# Minibinder design against a bacterial DUF192 domain-containing protein

Target sequence: MAKPTLCAWRGEQKVLENVILANHFFSRLKGLLGRKSIAPDQGLLIRPCHSVHTMGMKFSIGVVFLDKDGKILHLILDMAPGRFSPVIKGARQVLELQPERLQSLNLNIGEYLRFAL

Starting binder sequence: DEAKKLIRNFVEFVKNSFKDMIESFEEKVEEEGGLSEEEEKRIYEEELEEFVDEILEIFGNLVEEIKKQ

The predicted pose of the binder on its target:
């Protein structure tokens, strides 16, 4: 069975079509990202999560830190490989996506993202 | 200097990831509801094993990153 995927919504605007929900303890998801770049409509939503890393990765990611309600608390538009993120106070979930996609969305701190089918 | 910074960041990451693991465990137990002590212990053991495996992999990659610098 393929893992179910979600869409990410900003209000009524669909911003990602293929978001995988994972907890940070599933090494299988890291393996998936390590084989391919992230497609423009793909995302990885890690919950619960305060911080992320790119150790062993071969490409950059965009990172969105969210509170439990999906409020954007912090953005890292391009996180290079071999790094650890800061801990973002209040963050409870983190969305990882293509850096170019994140930049094109022009998301703002304080906006909400909703994840649903 | 860069190596020291990277090691410090790794330690901070492990500390906060451990807190996230505990929160994830508590959510799993609450979601399942009505678990025996033995069932809860098994879930905890599985979560801890996965956490350790991930941390070891990250640490190995950290060493490789230090070698690049």
């Amino acid at each position: 069975m393929a893992k179910p995927t979600l869409c990410a919504w900003r209000g009524e605007q669909k911003v990602l079509e293929n978001v995988i929900l994972a907890n940070h303890f599933f090494s299988r998801l890291k393996g998936l990202l390590g084989r391919k770049s992230i497609a423009p409509d793909q995302g990885l939503l890690i919950r619960p999560c305060h911080s992320v890393h790119t150790m062993g990765m071969k490409f950059s990611i965009g990172v969105v830190f969210l509170d439990k309600d999906g409020k954007i608390l912090h953005l890292i538009l391009d996180m290079a490989p071999g790094r650890f993120s800061p801990v973002i106070k209040g963050a409870r979930q983190v969305l990882e996506l293509q850096p170019e996609r994140l930049q094109s969305l022009n998301l703002n701190i304080g906006e909400y993202l909703r994840f649903a089918l | 200097d860069e190596a020291k910074k990277l090691i410090r960041n790794f330690v901070e990451f492990v500390k906060n990831s451990f807190k996230d693991m505990i929160e994830s465990f508590e959510e799993k137990v609450e979601e399942e509801g009505g678990l025996s002590e033995e069932e809860e212990k098994r879930i905890y053991e599985e979560e801890l094993e996965e956490f350790v495996d991930e941390i070891l992999e990250i640490f190995g990659n950290l060493v490789e990153e230090i070698k690049k610098q």

All structures and binding outcomes described here are computed predictions, not measurements.

Mutant 1. The substitution N16->Y is in the binder's first helix, where the asparagine rests against V87 in a target loop. Where it is made, the binder's predicted affinity climbs. The tyrosine keeps V87 and also reaches the target's H50, although binder N61 loses a hydrogen bond to the backbone of target M55. The larger aromatic side chain probably helps by covering both loop residues. Y16 is carried forward.

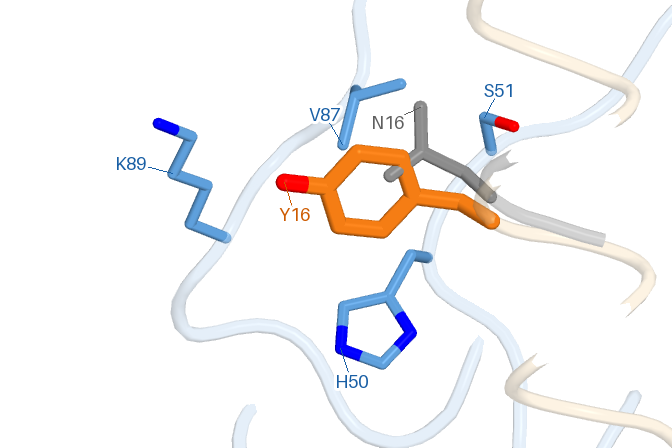
N16->Y beside target H50, S51, V87 and K89, with the old side chain in gray, the new one in orange and target residues in blue. Throughout, dashed lines are the polar contacts of just the one model drawn; the discussion ignores those that don't recur across predictions.

Mutant 2. E47->Y, in the second helix, replaces a glutamate that only grazes the target's H24. Modelled engagement with the target intensifies. The tyrosine lies against F25 in a target helix, and an aromatic ring is plausibly a better neighbour for that phenylalanine than a carboxylate is. The best design so far now has both Y16 and Y47.

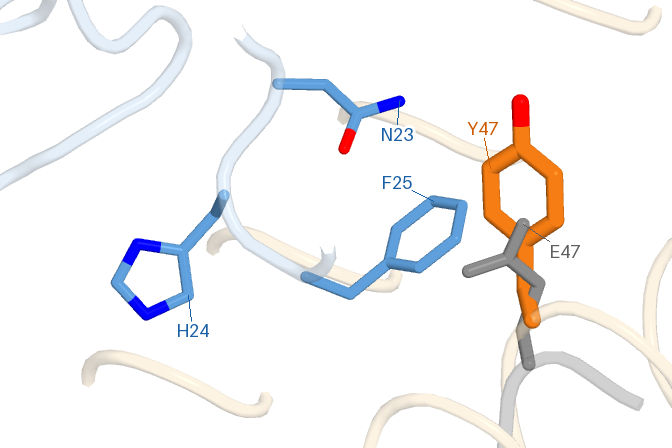
E47->Y with target N23, H24 and F25.

Mutant 3. D20->L, E23->M and E65->T are made together. In the first helix, D20 sits against target P48, C49 and H50 and hydrogen-bonds to H50, including its backbone, while E23 touches P48. In the second, E65 touches target G82. The predicted complex is greatly destabilized, and the binder has no reliable placement. Leucine cannot make the aspartate's hydrogen bonds, which is one possible cause, but this mutant cannot separate the three changes. None is kept.

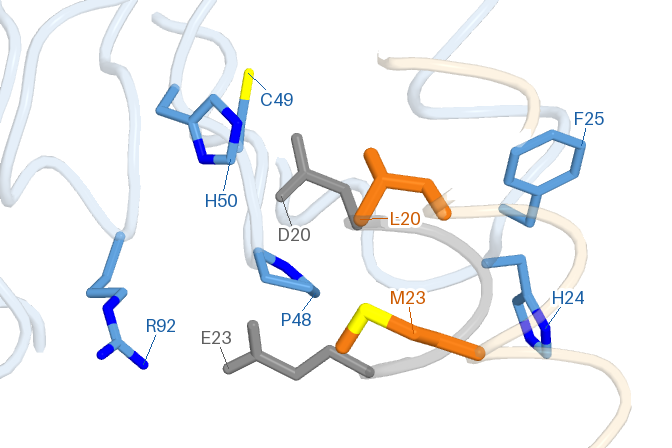
D20->L and E23->M near target P48, C49 and H50.

Mutant 4. This mutant combines E12->I, D20->S and E54->Q. Binder E12 lies against target V87, D20 holds H50, and E54, in the second helix, skims target H24, F25 and S27. Swap these in and the design is predicted to be a weaker binder. I12 hardly reaches V87, S20 only brushes F25, C49 and H50, and Q54 meets F26. Binder E23 picks up a hydrogen bond to H50, while binder S24 leaves P48. The lost D20 bonds may matter most, though no change is isolated. The mutant is dropped.

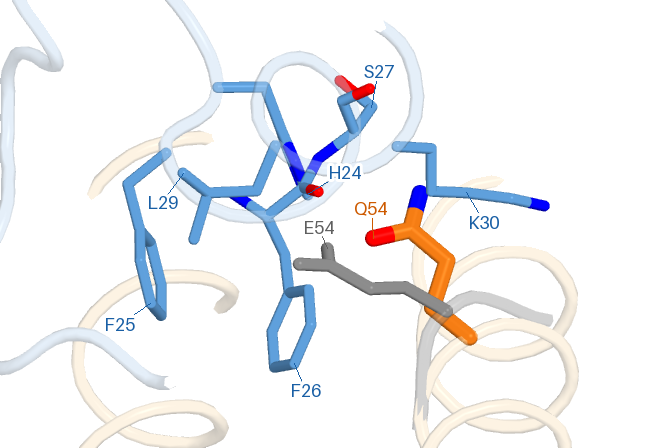
E54->Q with target H24, F25, F26, S27, L29 and K30.

Mutant 5. D20->E alone lengthens the side chain that hydrogen-bonds to target H50 by one methylene. Compared with the best design so far, it produces much looser predicted binding. The binder shifts, and E20 lies against target F25 instead of the P48 to H50 loop. Binder F13 gives up target S51 and V52 and meets L29, and binder E12 loses V87. Since the charge is unchanged, the site seems to depend on the aspartate's exact reach. D20 stays.

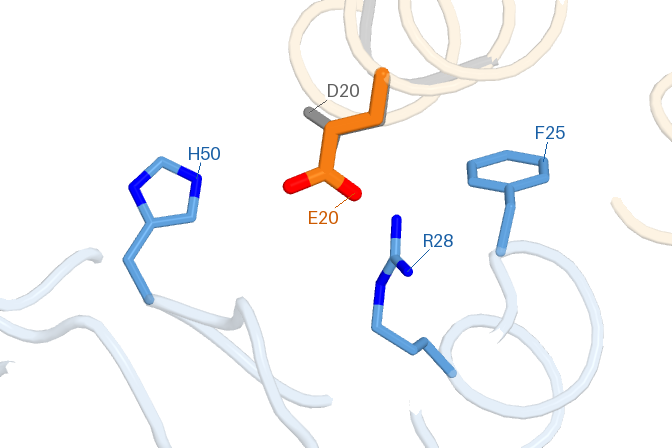
D20->E with target F25, R28 and H50, the earlier binder overlaid on the mutant's pose.

Mutant 6. E54->D shortens a second-helix glutamate that has only glancing contact with target H24, F25 and S27. With this substitution, predicted affinity is essentially preserved. The aspartate is just as peripheral, grazing F26, S27 and K30. Neither acid engages the target closely, which probably explains why length matters little here. The best design so far is unchanged.

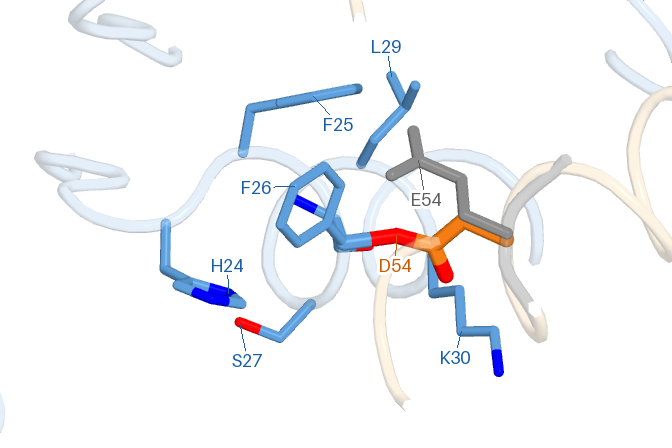
E54->D with target H24, F25, F26, S27, L29 and K30.

Mutant 7. D20->L is now made by itself, putting a nonpolar side chain in place of the aspartate that sits on target P48, C49 and H50. Predicted engagement with the target fades sharply. The binder moves, leaving L20 in faint contact with target F25 and R28. Binder S24 gains a hydrogen bond to R28, but E12 and Y16 both lose target V87, and F13 loses target S51. The bonds to H50 appear to hold the first helix in register, and their loss could alone account for mutant 3. The leucine is not kept.

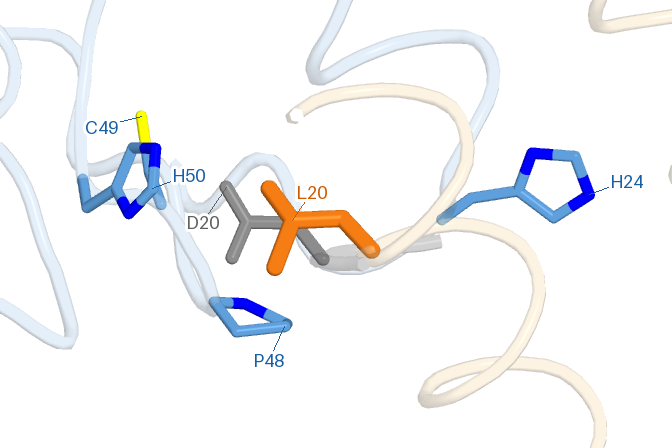
D20->L with target H24, P48, C49 and H50.

Mutant 8. D20->S is joined by E27->F and E54->D. D20 is the hydrogen-bonding partner of target H50, E27 in the first helix just reaches target P48, and E54 skirts target H24, F25 and S27. When the three are modelled, the complex is destabilized. S20 rests on target H24, F27 finds no lasting partner, and D54 stays marginal. Binder E23 again bonds to H50, and binder L6 meets target M55 and F84, without making up the loss. E54->D was neutral alone, so suspicion falls on the short, uncharged serine, though F27 may contribute. The mutant is set aside.

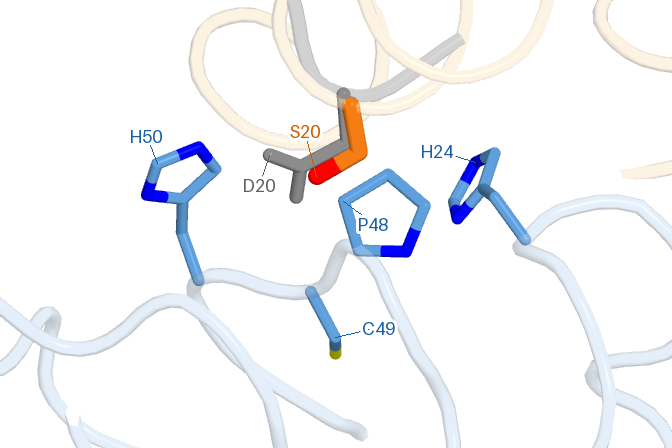
D20->S with target H24, P48, C49 and H50.

Mutant 9. The substitutions are N9->Y, L62->P and E65->D. N9 in the first helix touches target F84, while L62 and E65 in the second touch target M55 and G82, respectively. Swap them in and the model gives a far weaker binder with no dependable position on the target. Proline lacks the backbone NH that a helix needs, so it may distort the stretch facing M55, but the other two changes cannot be cleared. All three are discarded.

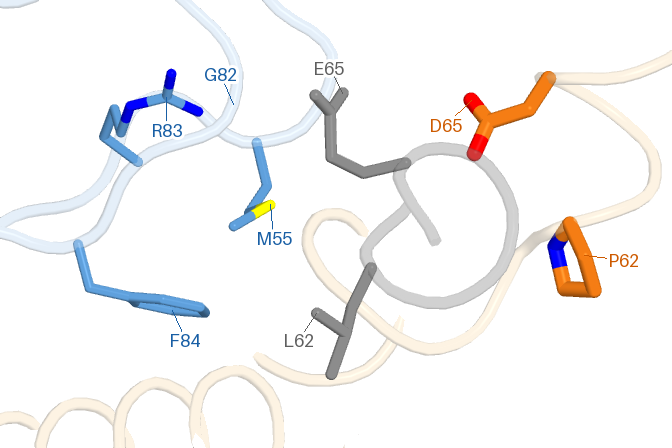
E65->D and L62->P with target M55, G82, R83 and F84, the mutant overlaid on the earlier design's pose.

Mutant 10. E65->H changes the residue near the end of the second helix that touches target G82. Compared with the best design so far, it produces roughly equivalent predicted binding. The histidine keeps G82 and adds M55, and binder L6 meets target F84. These extra contacts bring no clear benefit, suggesting that this edge of the interface does not need a negative charge and gains little from a ring. E65 is retained.

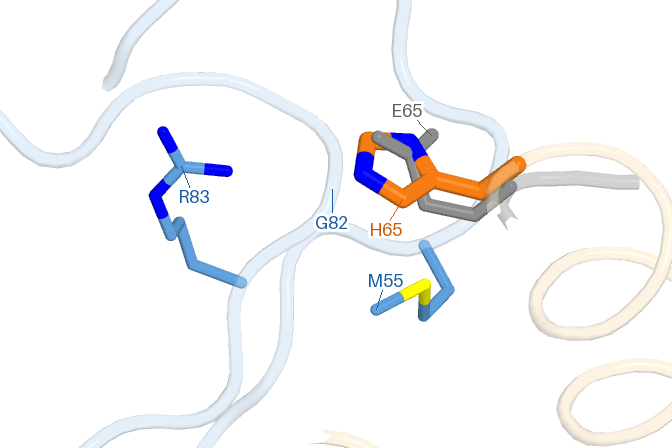
E65->H with target M55, G82 and R83.

Mutant 11. F13->H, S24->A and E54->D are introduced together. In the first helix, F13 nestles among target S51, V52, H53 and F84, and S24 touches target P48. E54 lies at the fringe, near target H24, F25 and S27. Where these substitutions are made, predicted affinity climbs. H13 keeps all four neighbours and adds a hydrogen bond to S51. A24 still touches P48, D54 grazes F25, and binder E65 reaches target M55. Histidine may suit a partly polar site by offering both a ring and a hydrogen bond, while alanine favors a helix and makes a nonpolar partner for proline. E54->D did little alone, so the gain probably comes from one or both of the others. All three are carried forward.

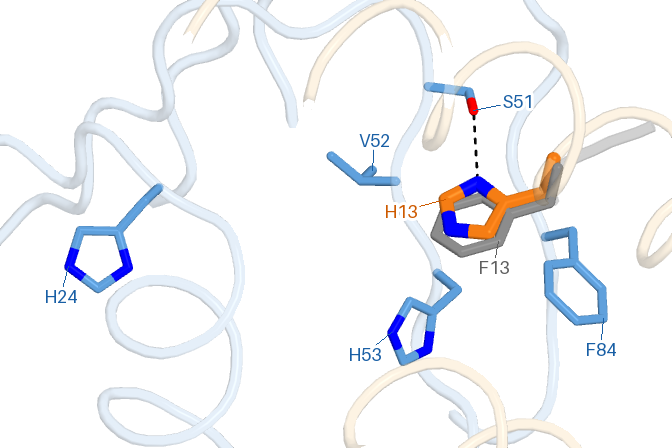
F13->H with target H24, S51, V52, H53 and F84.

Mutant 12. Y16->N restores the starting residue in place of the tyrosine lying across target H50 and V87. Modelled engagement with the target fades. The asparagine still touches both residues, but binder H13 no longer sits snugly against target S51. Together with mutant 1, this suggests that the ring's broad surface matters more than simply reaching H50, and that it may help seat H13. Y16 stays.

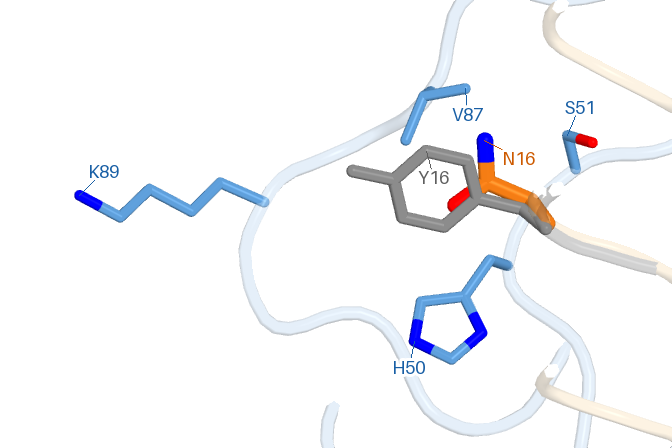
Y16->N with target H50, S51, V87 and K89.

Mutant 13. E50->D shortens a glutamate in the binder's second helix that has no persistent contact with the target. When it is modelled, the complex is largely unaffected. D50 touches target F25 and forms a salt bridge with R28, while binder H13 loses contact with target H53. The gain and loss may cancel, or an exposed salt bridge may be worth little in water. The substitution is not adopted.

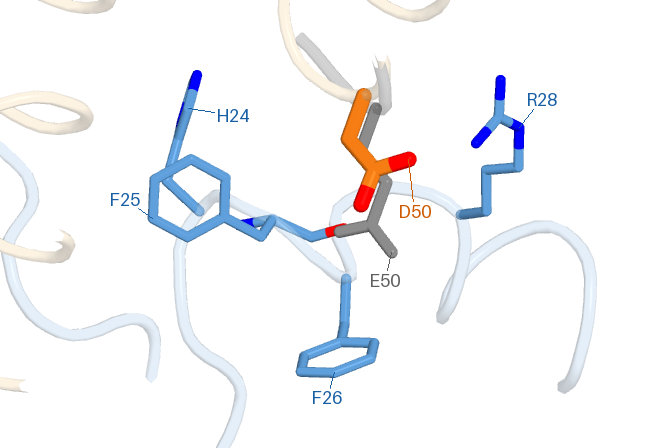
E50->D with target H24, F25, F26 and R28.

Mutant 14. N9->G removes a first-helix side chain that leans on target F84. Swap in the glycine and the design is expected to bind much like the best design so far. G9 scarcely touches F84. That ring also has binder F10, H13 and I58 against it, which may make the asparagine dispensable. N9 remains in the design.

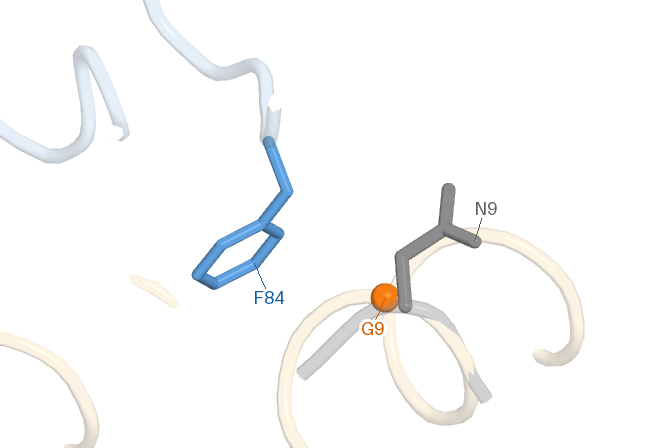
N9->G with target F84.

Mutant 15. D1->S alters the binder's N-terminal residue, which makes no regular contact with the target. Compared with the best design so far, it produces about equivalent predicted binding. The serine also stays clear of the target, as fits a position outside the interface. Binder Y47 gains a hydrogen bond to target H24, which the local contacts do not explain. D1 is kept.

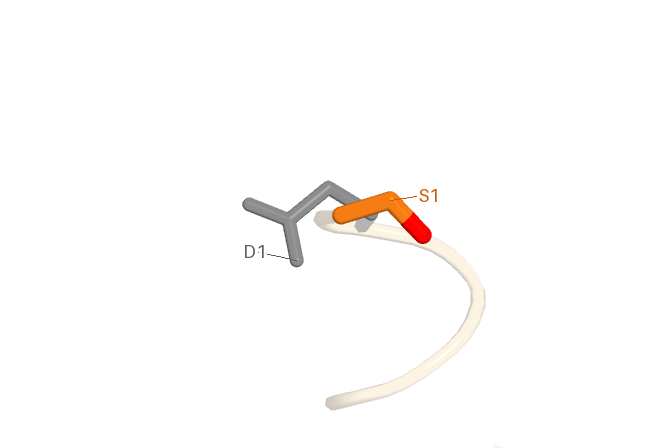
D1->S, with no target residue near enough to be drawn.

Mutant 16. This mutant carries F10->E, E12->M and Y47->E. In the first helix, F10 lies against target F84 and E12 against V87. Y47, in the second, now only brushes target N23. Where the three are made, predicted affinity falls steeply, and the binder cannot be placed with confidence. Putting a charge where two phenylalanines met is a plausible cause, and Y47->E also undoes the substitution of mutant 2. Their separate effects are unknown, and none of the three is kept.

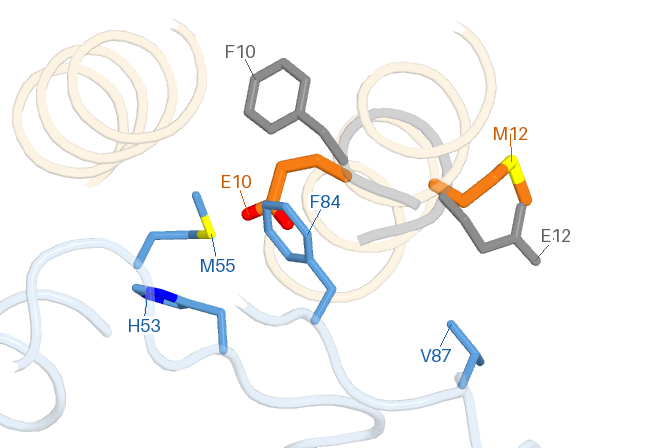
F10->E and E12->M with target H53, M55, F84 and V87, the mutant overlaid on the earlier design's pose.

Mutant 17. Y44->F removes the hydroxyl from a second-helix tyrosine that has no stable contact with the target. Predicted engagement remains about steady. The phenylalanine makes no lasting contact either, so the hydroxyl appears to play little part in recognition. Y44 is retained.

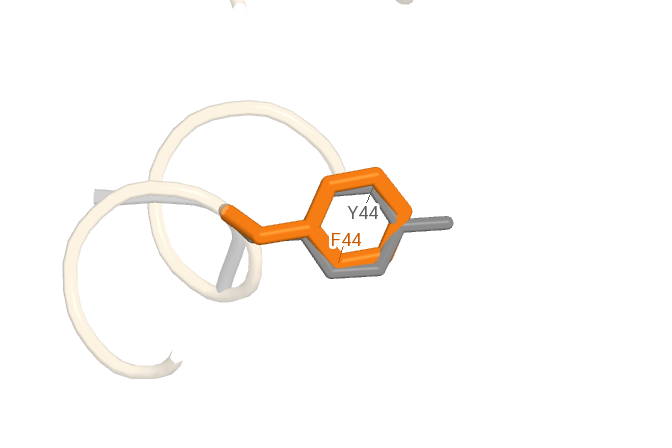
Y44->F, with no target residue near enough to be drawn.

The best design overall is mutant 11, which differs from the start by F13->H, N16->Y, S24->A, E47->Y and E54->D. It is predicted to bind far better than the starting binder, and its interface is modelled with confidence.

Final binder sequence: DEAKKLIRNFVEHVKYSFKDMIEAFEEKVEEEGGLSEEEEKRIYEEYLEEFVDDILEIFGNLVEEIKKQ

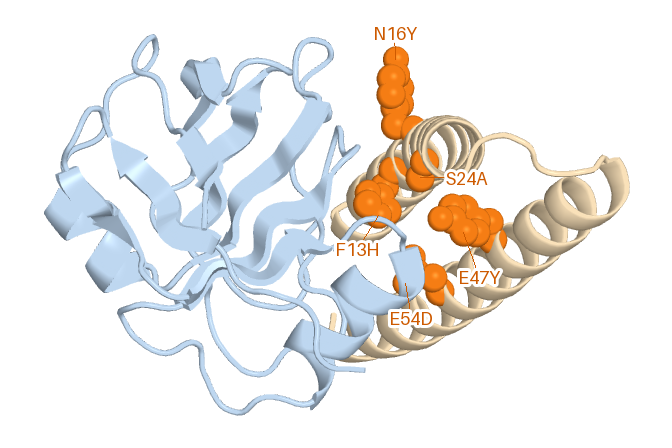
The whole final complex, with the target in pale blue, the binder in pale orange and the side chains that differ from the start as orange spheres.

The predictions favor a binder whose first helix follows the target loop from P48 to H53. The clearest requirement is aspartate at binder position 20, hydrogen-bonded to target H50. Position 16 favors a large aromatic residue across target H50 and V87. The best combination also has histidine at 13, bonded to target S51, and alanine at 24, against target P48, although these two were not tested separately.

Nonpolar binder side chains cover the rest of the site: F10 and I58 on target F84, I58 and L62 on target M55, and M21 and F51 on target F25. None of these was changed alone, so their importance is inferred. Tyrosine is favored over glutamate at binder position 47, even though its contact is marginal in the final model. Binder positions 1, 9, 44, 50, 54 and 65 each tolerate the single substitution tried, and extra peripheral contacts bring no clear predicted gain.

Above all, the predictions argue against replacing D20, even with glutamate, and against going back to asparagine at 16. A charge at position 10 and a proline at 62 are also best avoided, though that evidence comes only from mutants with several substitutions.